# A three-helix minibinder on a Shewanella sigma factor

The starting design is a 65-residue minibinder with three helices, lying across a mostly helical surface of a sigma-70 family RNA polymerase sigma factor from Shewanella. All structures here are models, and every gain, loss or lack of change in affinity is a computational estimate.

Target sequence: MLAYQAGNIMAFEQLYQKHKAPLYRFFVRQLSDQQLAQDLYQDTWSKVIKATAQYQVKAKFTTWLYKIAHNLIIDHVRAVKPLDLAAKSDNETELVNVAAPFQRAPEQLMQQQQQQQDMQRCIAKLPAVQKEALLLNIELGLTAANISEIAGVTLEATKSRIRYAYQNIKACIAIKWQETGS

Starting binder: MSDDEGLSPAERMMKFVKDDGGVDKEFLKYKEKYDELLLQFFKIFVANEDDDDPEEMIQEFLKKQ

Predicted starting complex, target first:
């Protein structure tokens, strides 16, 4: 009994170490609220720990893990706010004052940092269901079939979410990188 | 004292997760590397004027890495 329980703890630690960084990143990027991301991240692991003694997962562990994460996000949204959890859209094409003074720092490095921020902002602006589908596809390499299982929607709906996510990102980034002057 | 002796295996695992506090450092290294990779992909994707499937484009891109 005790040796079996000790083996389970060690197996859990190995799974945890493998998945902790991608899972935390998923929550941080999906929610844009770091404290909420930390809370739901811990709740995900609490559910994993509870289930490991009783449930044999038929899908890959990654699919199952992110299904738990998805459901926790949905439960939170229903408890706190209406169904729309999308980042605040801003239509600003504000001409940001680019009175950035001349600098001799590596110009390519600074341009990459600005482009990185533009990319992050464009991802953050996606509607929540499109953002989730994008993050699962591009960052975790999950297929539309895996993502449809995670989100509990049809494969066709999932492919549409992925398509719209990529289209919206492309349009958003193209505008931002055309505005680059700093 | 041995406060851990009152914890079930599940409670020990959860305490391990909560005490891990180090997610921030490993997360930052993982984030920087992965964000750089994504930036390179989006430079290619945004420049692409064809109707190529972006899911295939990202998979092919990642294969080269």
């Amino acid at each position: 009994m005790l040796a079996y329980q000790a083996g389970n703890i060690m197996a859990f630690e190995q799974l945890y170490q493998k998945h902790k960084a991608p899972l935390y990143r998923f929550f941080v990027r999906q929610l844009s609220d770091q404290q909420l991301a930390q809370d739901l991240y811990q709740d995900t692991w609490s559910k994993v720990i509870k289930a490991t003694a009783q449930y044999q997962v038929k899908a890959k562990f990654t699919t199952w893990l992110y299904k738990i994460a998805h459901n926790l996000i949905i439960d939170h949204v229903r408890a706190v706010k209406p169904l729309d959890l999308a980042a605040k859209s801003d239509n600003e094409t504000e001409l940001v004052n680019v009175a950035a003074p001349f600098q001799r720092a590596p110009e390519q490095l600074m341009q990459q940092q600005q482009q990185q921020q533009d990319m992050q902002r464009c991802i953050a602006k996606l509607p929540a269901v499109q953002k989730e589908a994008l993050l699962l596809n591009i960052e975790l390499g999950l297929t539309a079939a895996n993502i449809s299982e995670i989100a509990g929607v049809t494969l066709e709906a999932t492919k549409s979410r992925i398509r719209y996510a990529y289209q919206n990102i492309k349009a958003c980034i193209a505008i931002k990188w055309q505005e680059t002057g700093s | 004292m041995s406060d851990d002796e009152g914890l079930s295996p599940a409670e020990r695992m959860m305490k391990f997760v909560k005490d891990d506090g180090g997610v921030d450092k490993e997360f930052l290294k993982y984030k920087e590397k992965y964000d750089e990779l994504l930036l390179q992909f989006f430079k290619i994707f945004v420049a692409n004027e064809d109707d190529d499937d972006p899911e295939e484009m990202i998979q092919e891109f990642l294969k080269k890495q």

The binder's helix 1 rests on target Phe12, Tyr16, Trp45 and Ile49. Helix 2 passes target Arg25 and Arg29, then reaches a largely hydrophobic patch formed by Met119, Ile138, Ile169, Ile173 and Trp177. Helix 3 touches the target near Ile162 and Tyr166. Mutations always refer to the binder, and each mutant is made from, and compared with, the best design so far.

## Helix 1 and the start of helix 2

M14Y/F27W is expected to leave affinity about the same. Tyr14 sits against target Ser46 and Ile49 as methionine did, while Trp27 keeps target Tyr24 and Arg25 and adds Val28. Both sites seem to have room for larger rings, but the pair is not kept.

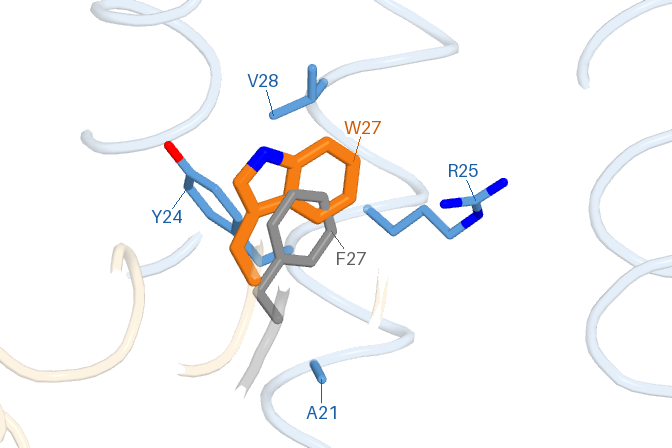
F27W beside target Ala21, Tyr24, Arg25 and Val28, with the old side chain gray, the new one orange and target residues blue. Throughout, dashed lines are the polar contacts of just the one model drawn; the text counts only contacts that most of the models share.

D20S also makes little difference to predicted affinity and is set aside. Serine still touches target Tyr16 but loses aspartate's hydrogen bond to it and the salt bridge to target Lys20. Such bonds may be worth little when water competes for the same groups.

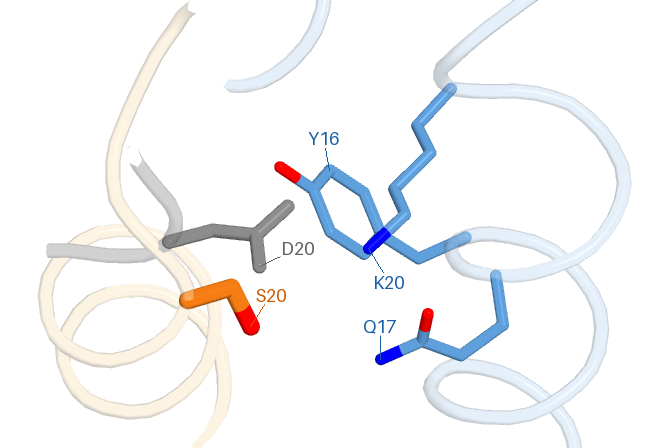
D20S with target Tyr16, Gln17 and Lys20.

Y30P is expected to reduce affinity. In helix 2, Tyr30 lies against target Ala21, Pro22 and Arg25, whereas proline only grazes Arg25. Proline also lacks the backbone NH needed for helical hydrogen bonding, so it may distort the helix. Consistent with that, binder Phe27 and Tyr34 both lose Arg25.

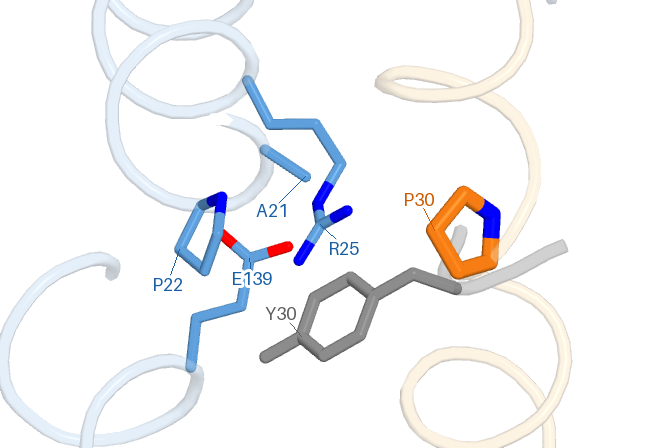
Y30P with target Ala21, Pro22, Arg25 and Glu139.

## Along helix 2

Affinity is expected to fall with F16Y/D35W. In helix 1, Tyr16 adds a hydrogen bond to target Gln17. Trp35 spreads over target Arg29, Gln116, Met119, Gln120 and Ile123, but gives up aspartate's salt bridges to Arg25 and Arg29 and its hydrogen bond to Gln120. Losing charge pairing is a plausible cause, though the mutations are tested together.

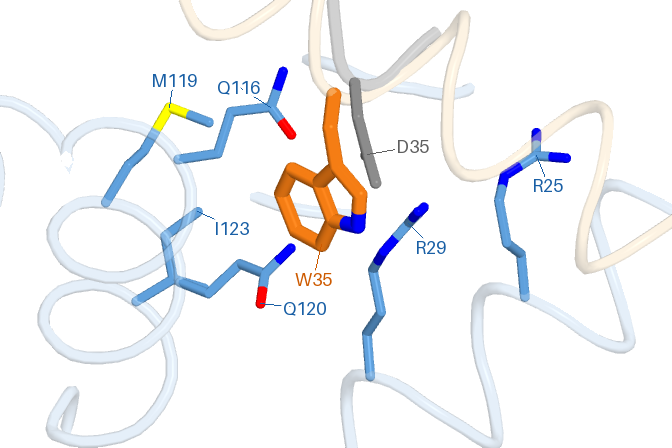
D35W among target Arg25, Arg29, Gln116, Met119, Gln120 and Ile123.

L38I is likewise expected to reduce affinity. Both isomers contact target Met119, Ile138 and Glu139, so their partners do not explain the result. Isoleucine branches closer to the backbone and may fit less comfortably. Binder Tyr34 does lose a backbone hydrogen bond to target Ile138, but that can also happen without a predicted penalty.

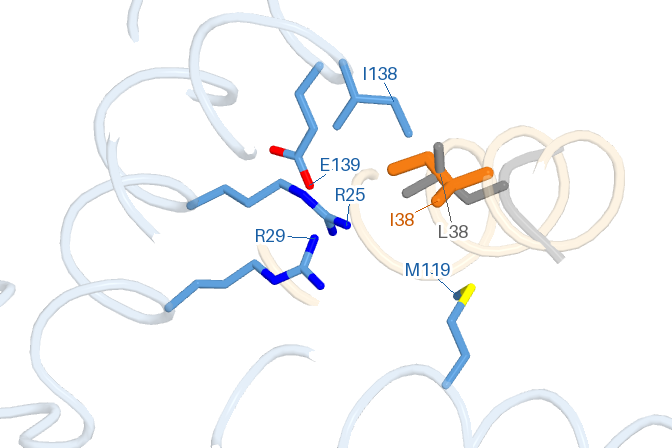
L38I with target Arg25, Arg29, Met119, Ile138 and Glu139.

The mutant F42L/E55Q has lower expected affinity. Phe42 meets target Met119, Ile138, Ile169 and Ile173, and the smaller leucine no longer reaches Ile138. In helix 3, Gln55 keeps target Ile162 but loses Asn137. An underfilled hydrophobic patch could explain the decline, although either mutation may contribute.

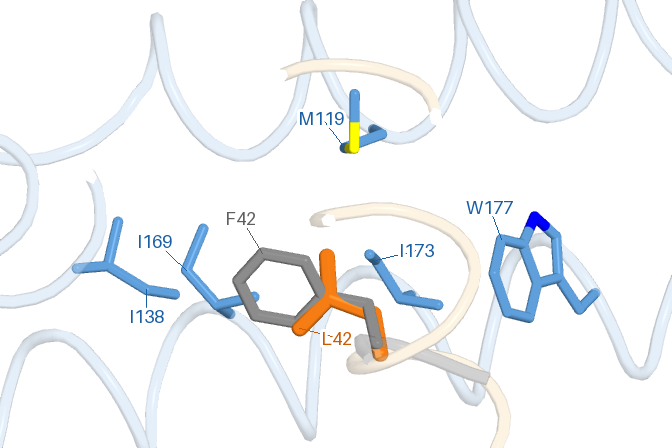
F42L with target Met119, Ile138, Ile169, Ile173 and Trp177.

D24M/V46W is expected to reduce affinity too. In the loop after helix 1, Met24 settles against target Tyr24 and Gln34, where aspartate made little contact. Trp46 retains target Lys170 and Ala174 but loses valine's contacts with Ile173 and Trp177. The large ring may not fit the valine's niche, though its effect is not isolated.

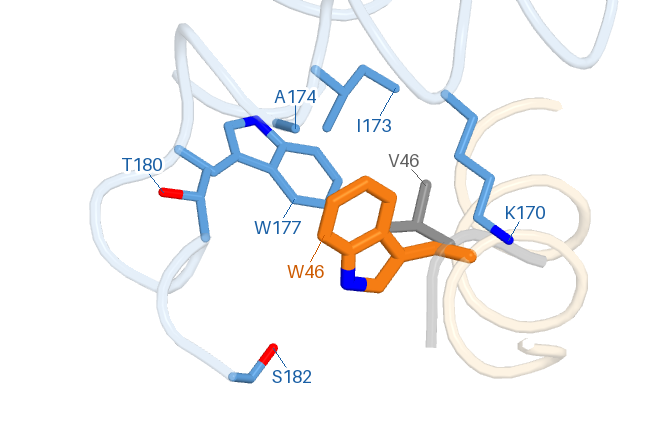
V46W with target Lys170, Ile173, Ala174, Trp177, Thr180 and Ser182.

## The two ends of the interface

With M14V/F16L, no clear change in affinity is expected. Val14 loses target Ser46 but holds Ile49, and Leu16 loses target Glu13 but holds Tyr16. Helix 1 apparently tolerates smaller side chains here, perhaps because the hydrophobic partners remain covered.

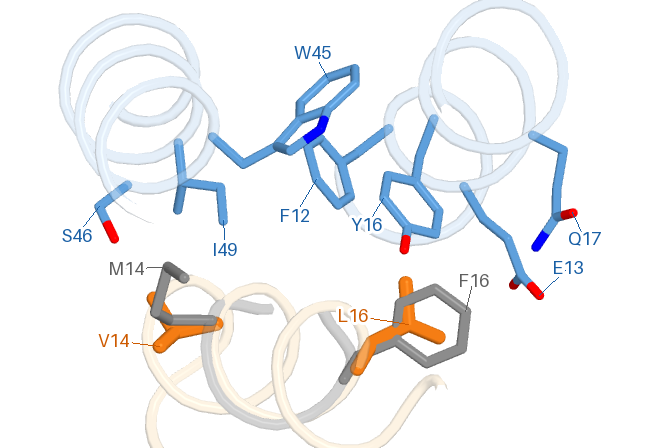
M14V/F16L with target Phe12, Glu13, Tyr16, Gln17, Trp45, Ser46 and Ile49.

F16Y/V23M is also expected to be roughly neutral. The new hydroxyl again bonds to target Gln17, and Met23 in the loop adds target Lys20 to valine's partners, Tyr24 and Tyr41. Since F16Y is tolerated here, D35W becomes the likelier source of the earlier loss.

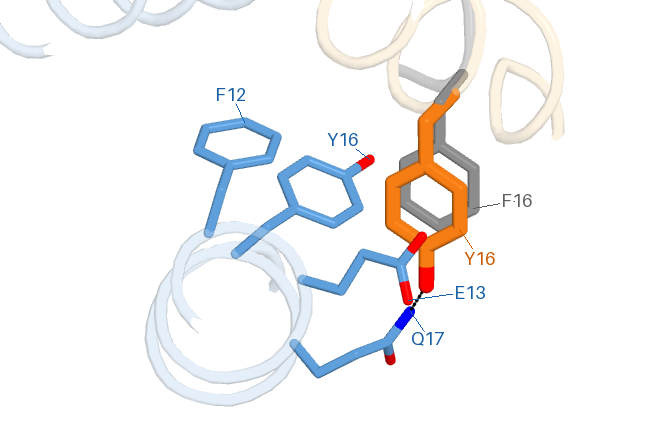
F16Y with target Phe12, Glu13, Tyr16 and Gln17.

K18D/E55Y is expected to reduce affinity. Position 18 in helix 1 only brushes target Gln42, before and after. Tyr55 keeps target Ile162 and trades Asn137 for Ala144, while binder Phe42 loses target Ile138. The ring may shift the packing, or aspartate may destabilize helix 1; this mutant cannot distinguish the two.

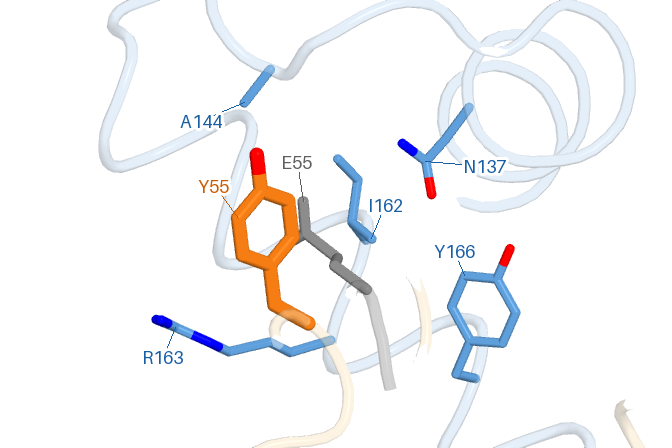
E55Y with target Asn137, Ala144, Ile162, Arg163 and Tyr166.

Expected affinity drops with K43S. Lys43, late in helix 2, lies against target Trp177, which serine can hardly reach, and binder Phe45 loses a backbone hydrogen bond to target Lys170. Lysine's long hydrocarbon stem probably serves as a packing surface for the aromatic ring.

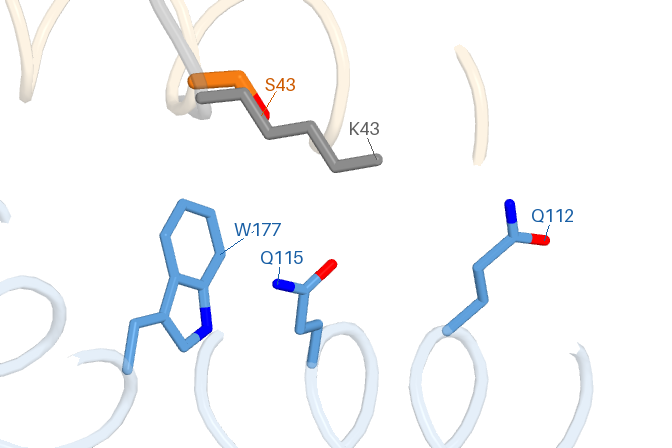
K43S with target Gln112, Gln115 and Trp177.

D24L/E55M is expected to bind about as well as the best design so far, which remains the starting design. Leu24 barely meets the target, and Met55 keeps glutamate's contacts with target Asn137 and Ile162. Position 55 therefore seems not to require a negative charge.

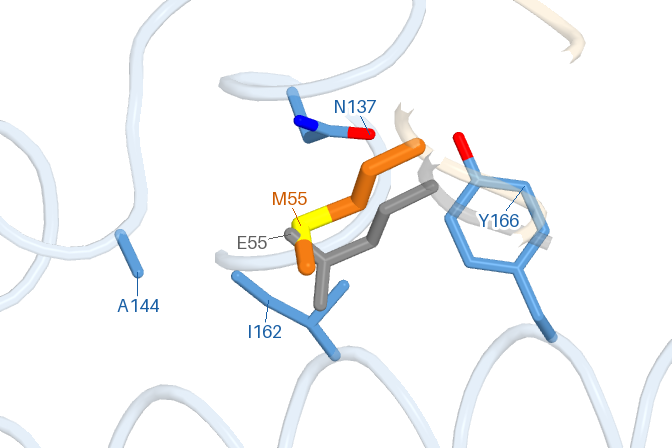
E55M with target Asn137, Ala144, Ile162 and Tyr166.

## Helix 2 and its neighbor, helix 1

Y30D is expected to enhance affinity, and this mutant becomes the best design so far. Aspartate keeps target Ala21, loses Pro22, and replaces ring packing on Arg25 with a salt bridge. Binder Phe27 shifts from Arg25 toward target Lys20 and Ala21. A complementary charge appears to suit this basic patch better than a broad ring.

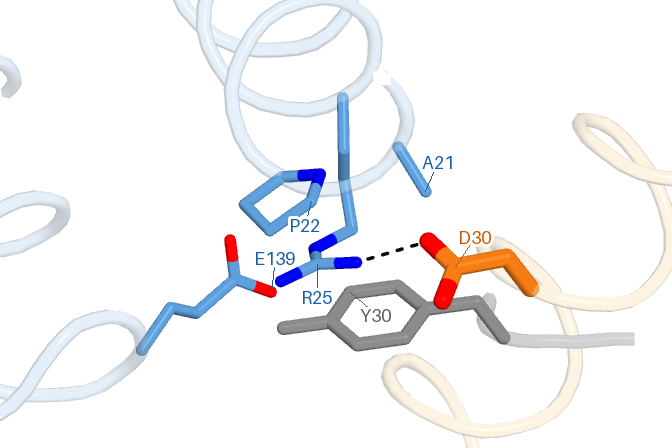
Y30D with target Ala21, Pro22, Arg25 and Glu139.

Against that design, V17L/D30Y is expected to reduce affinity. Leu17 in helix 1 keeps target Tyr16 and Trp45 but loses Phe12, and restoring Tyr30 removes the salt bridge to target Arg25. The result fits the value of Asp30, leaving leucine's own effect unresolved.

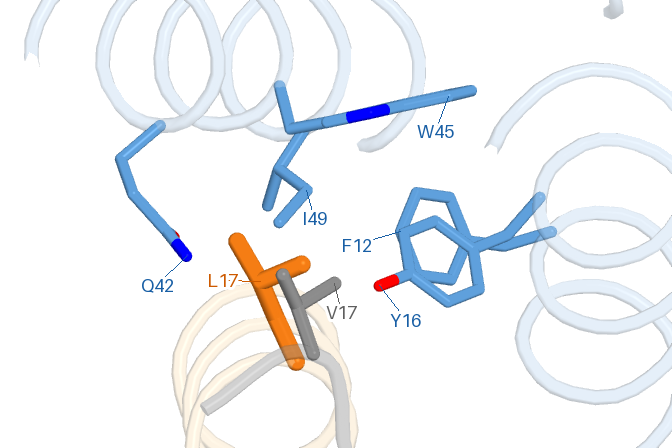
V17L with target Phe12, Tyr16, Gln42, Trp45 and Ile49.

F27S lowers expected affinity as well. Phenylalanine spans target Lys20, Ala21 and Tyr24, while serine reaches only Tyr24. Given that tryptophan was tolerated in an earlier pair, this position probably needs a large surface for packing.

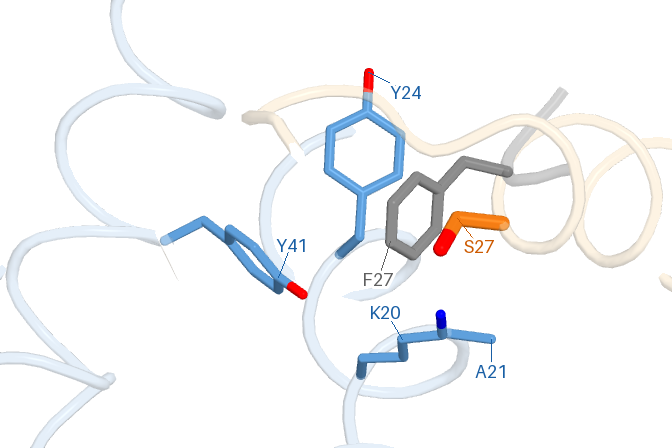
F27S with target Lys20, Ala21, Tyr24 and Tyr41.

F42V is expected to reduce affinity sharply. Valine retains target Met119 and Ile169 but falls short of Ile138 and Ile173. This single mutation supports the reading of F42L/E55Q: the hydrophobic patch seems to need the reach and bulk of the phenyl ring.

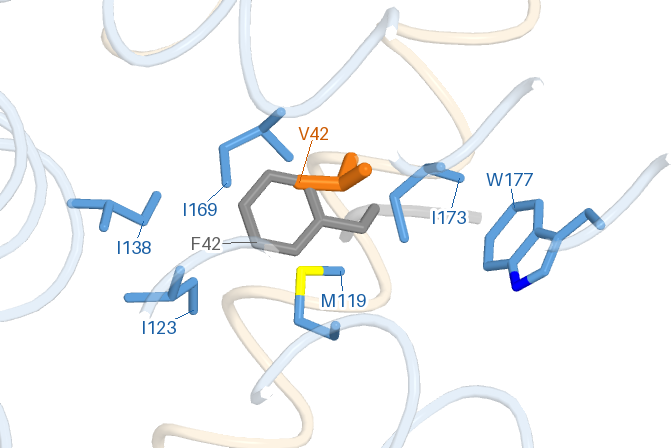
F42V with target Met119, Ile123, Ile138, Ile169, Ile173 and Trp177.

M13R/F16R is expected to enhance affinity, and both mutations join Asp30 in the best design so far. Arg13 gives up target Asn8 and Ile9 but still lies against Phe12 and Ile49. Arg16 stays on target Tyr16 and forms a salt bridge with Glu13. Arginine can offer both a packing stem and a charged tip, which may explain the gain, but neither mutation can be credited alone.

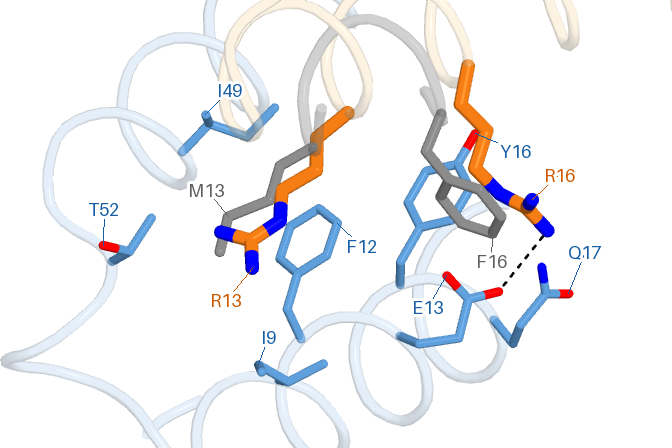
M13R/F16R with target Ile9, Phe12, Glu13, Tyr16, Gln17, Ile49 and Thr52.

L28G is expected to reduce affinity and is not kept. Neither leucine nor glycine makes steady contact with the target, although binder Lys31 loses target Val28. The effect is probably indirect, since glycine favors helices poorly and may loosen helix 2.

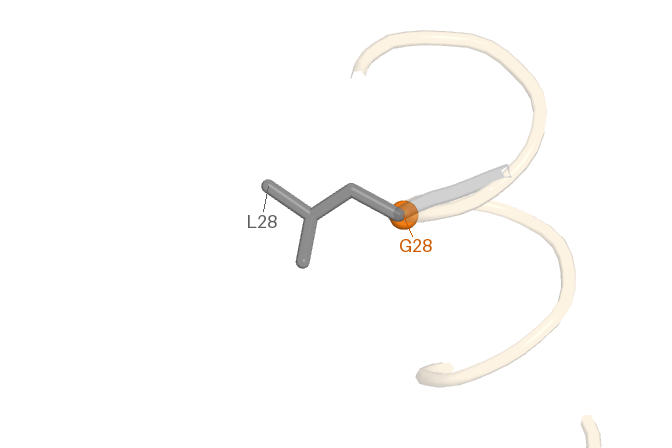
L28G, with no target residue near enough to be drawn.

## The whole interface

The best design overall is M13R/F16R/Y30D. It is expected to bind far more strongly than the starting design, and its interface is predicted with confidence.

Final binder: MSDDEGLSPAERRMKRVKDDGGVDKEFLKDKEKYDELLLQFFKIFVANEDDDDPEEMIQEFLKKQ

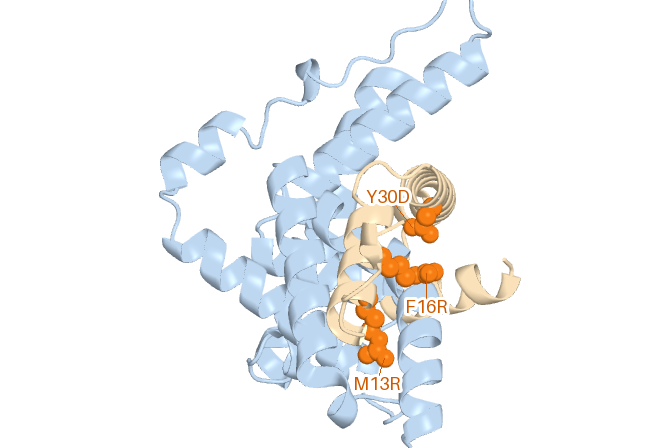
The final complex, with the target pale blue, the binder pale orange and the side chains that differ from the start as orange spheres.

The predictions favor a binder that fills the target's hydrophobic patch and matches the charges elsewhere along the surface. Binder Phe42 is the clearest anchor, spanning target Met119, Ile138, Ile169 and Ile173. Around it, they favor leucine at 38, a long side chain at 43 against target Trp177 and, less certainly, compact valine at 46. Position 27 wants a large ring against target Tyr24.

Near target Arg25 and Arg29, the favored binder residues are aspartate at 30 and probably at 35. On helix 1, arginines at 13 and 16 are favored as a pair, with Arg16 facing target Glu13. Binder positions 14, 20 and 23 appear more forgiving.

The predictions argue against shrinking binder positions 27, 42 or 43, and against isoleucine at 38. Tryptophan at 35 or 46 is suspect, though each is tested only in a pair. Proline and glycine in helix 2 are also disfavored, even at a position with no steady target contact.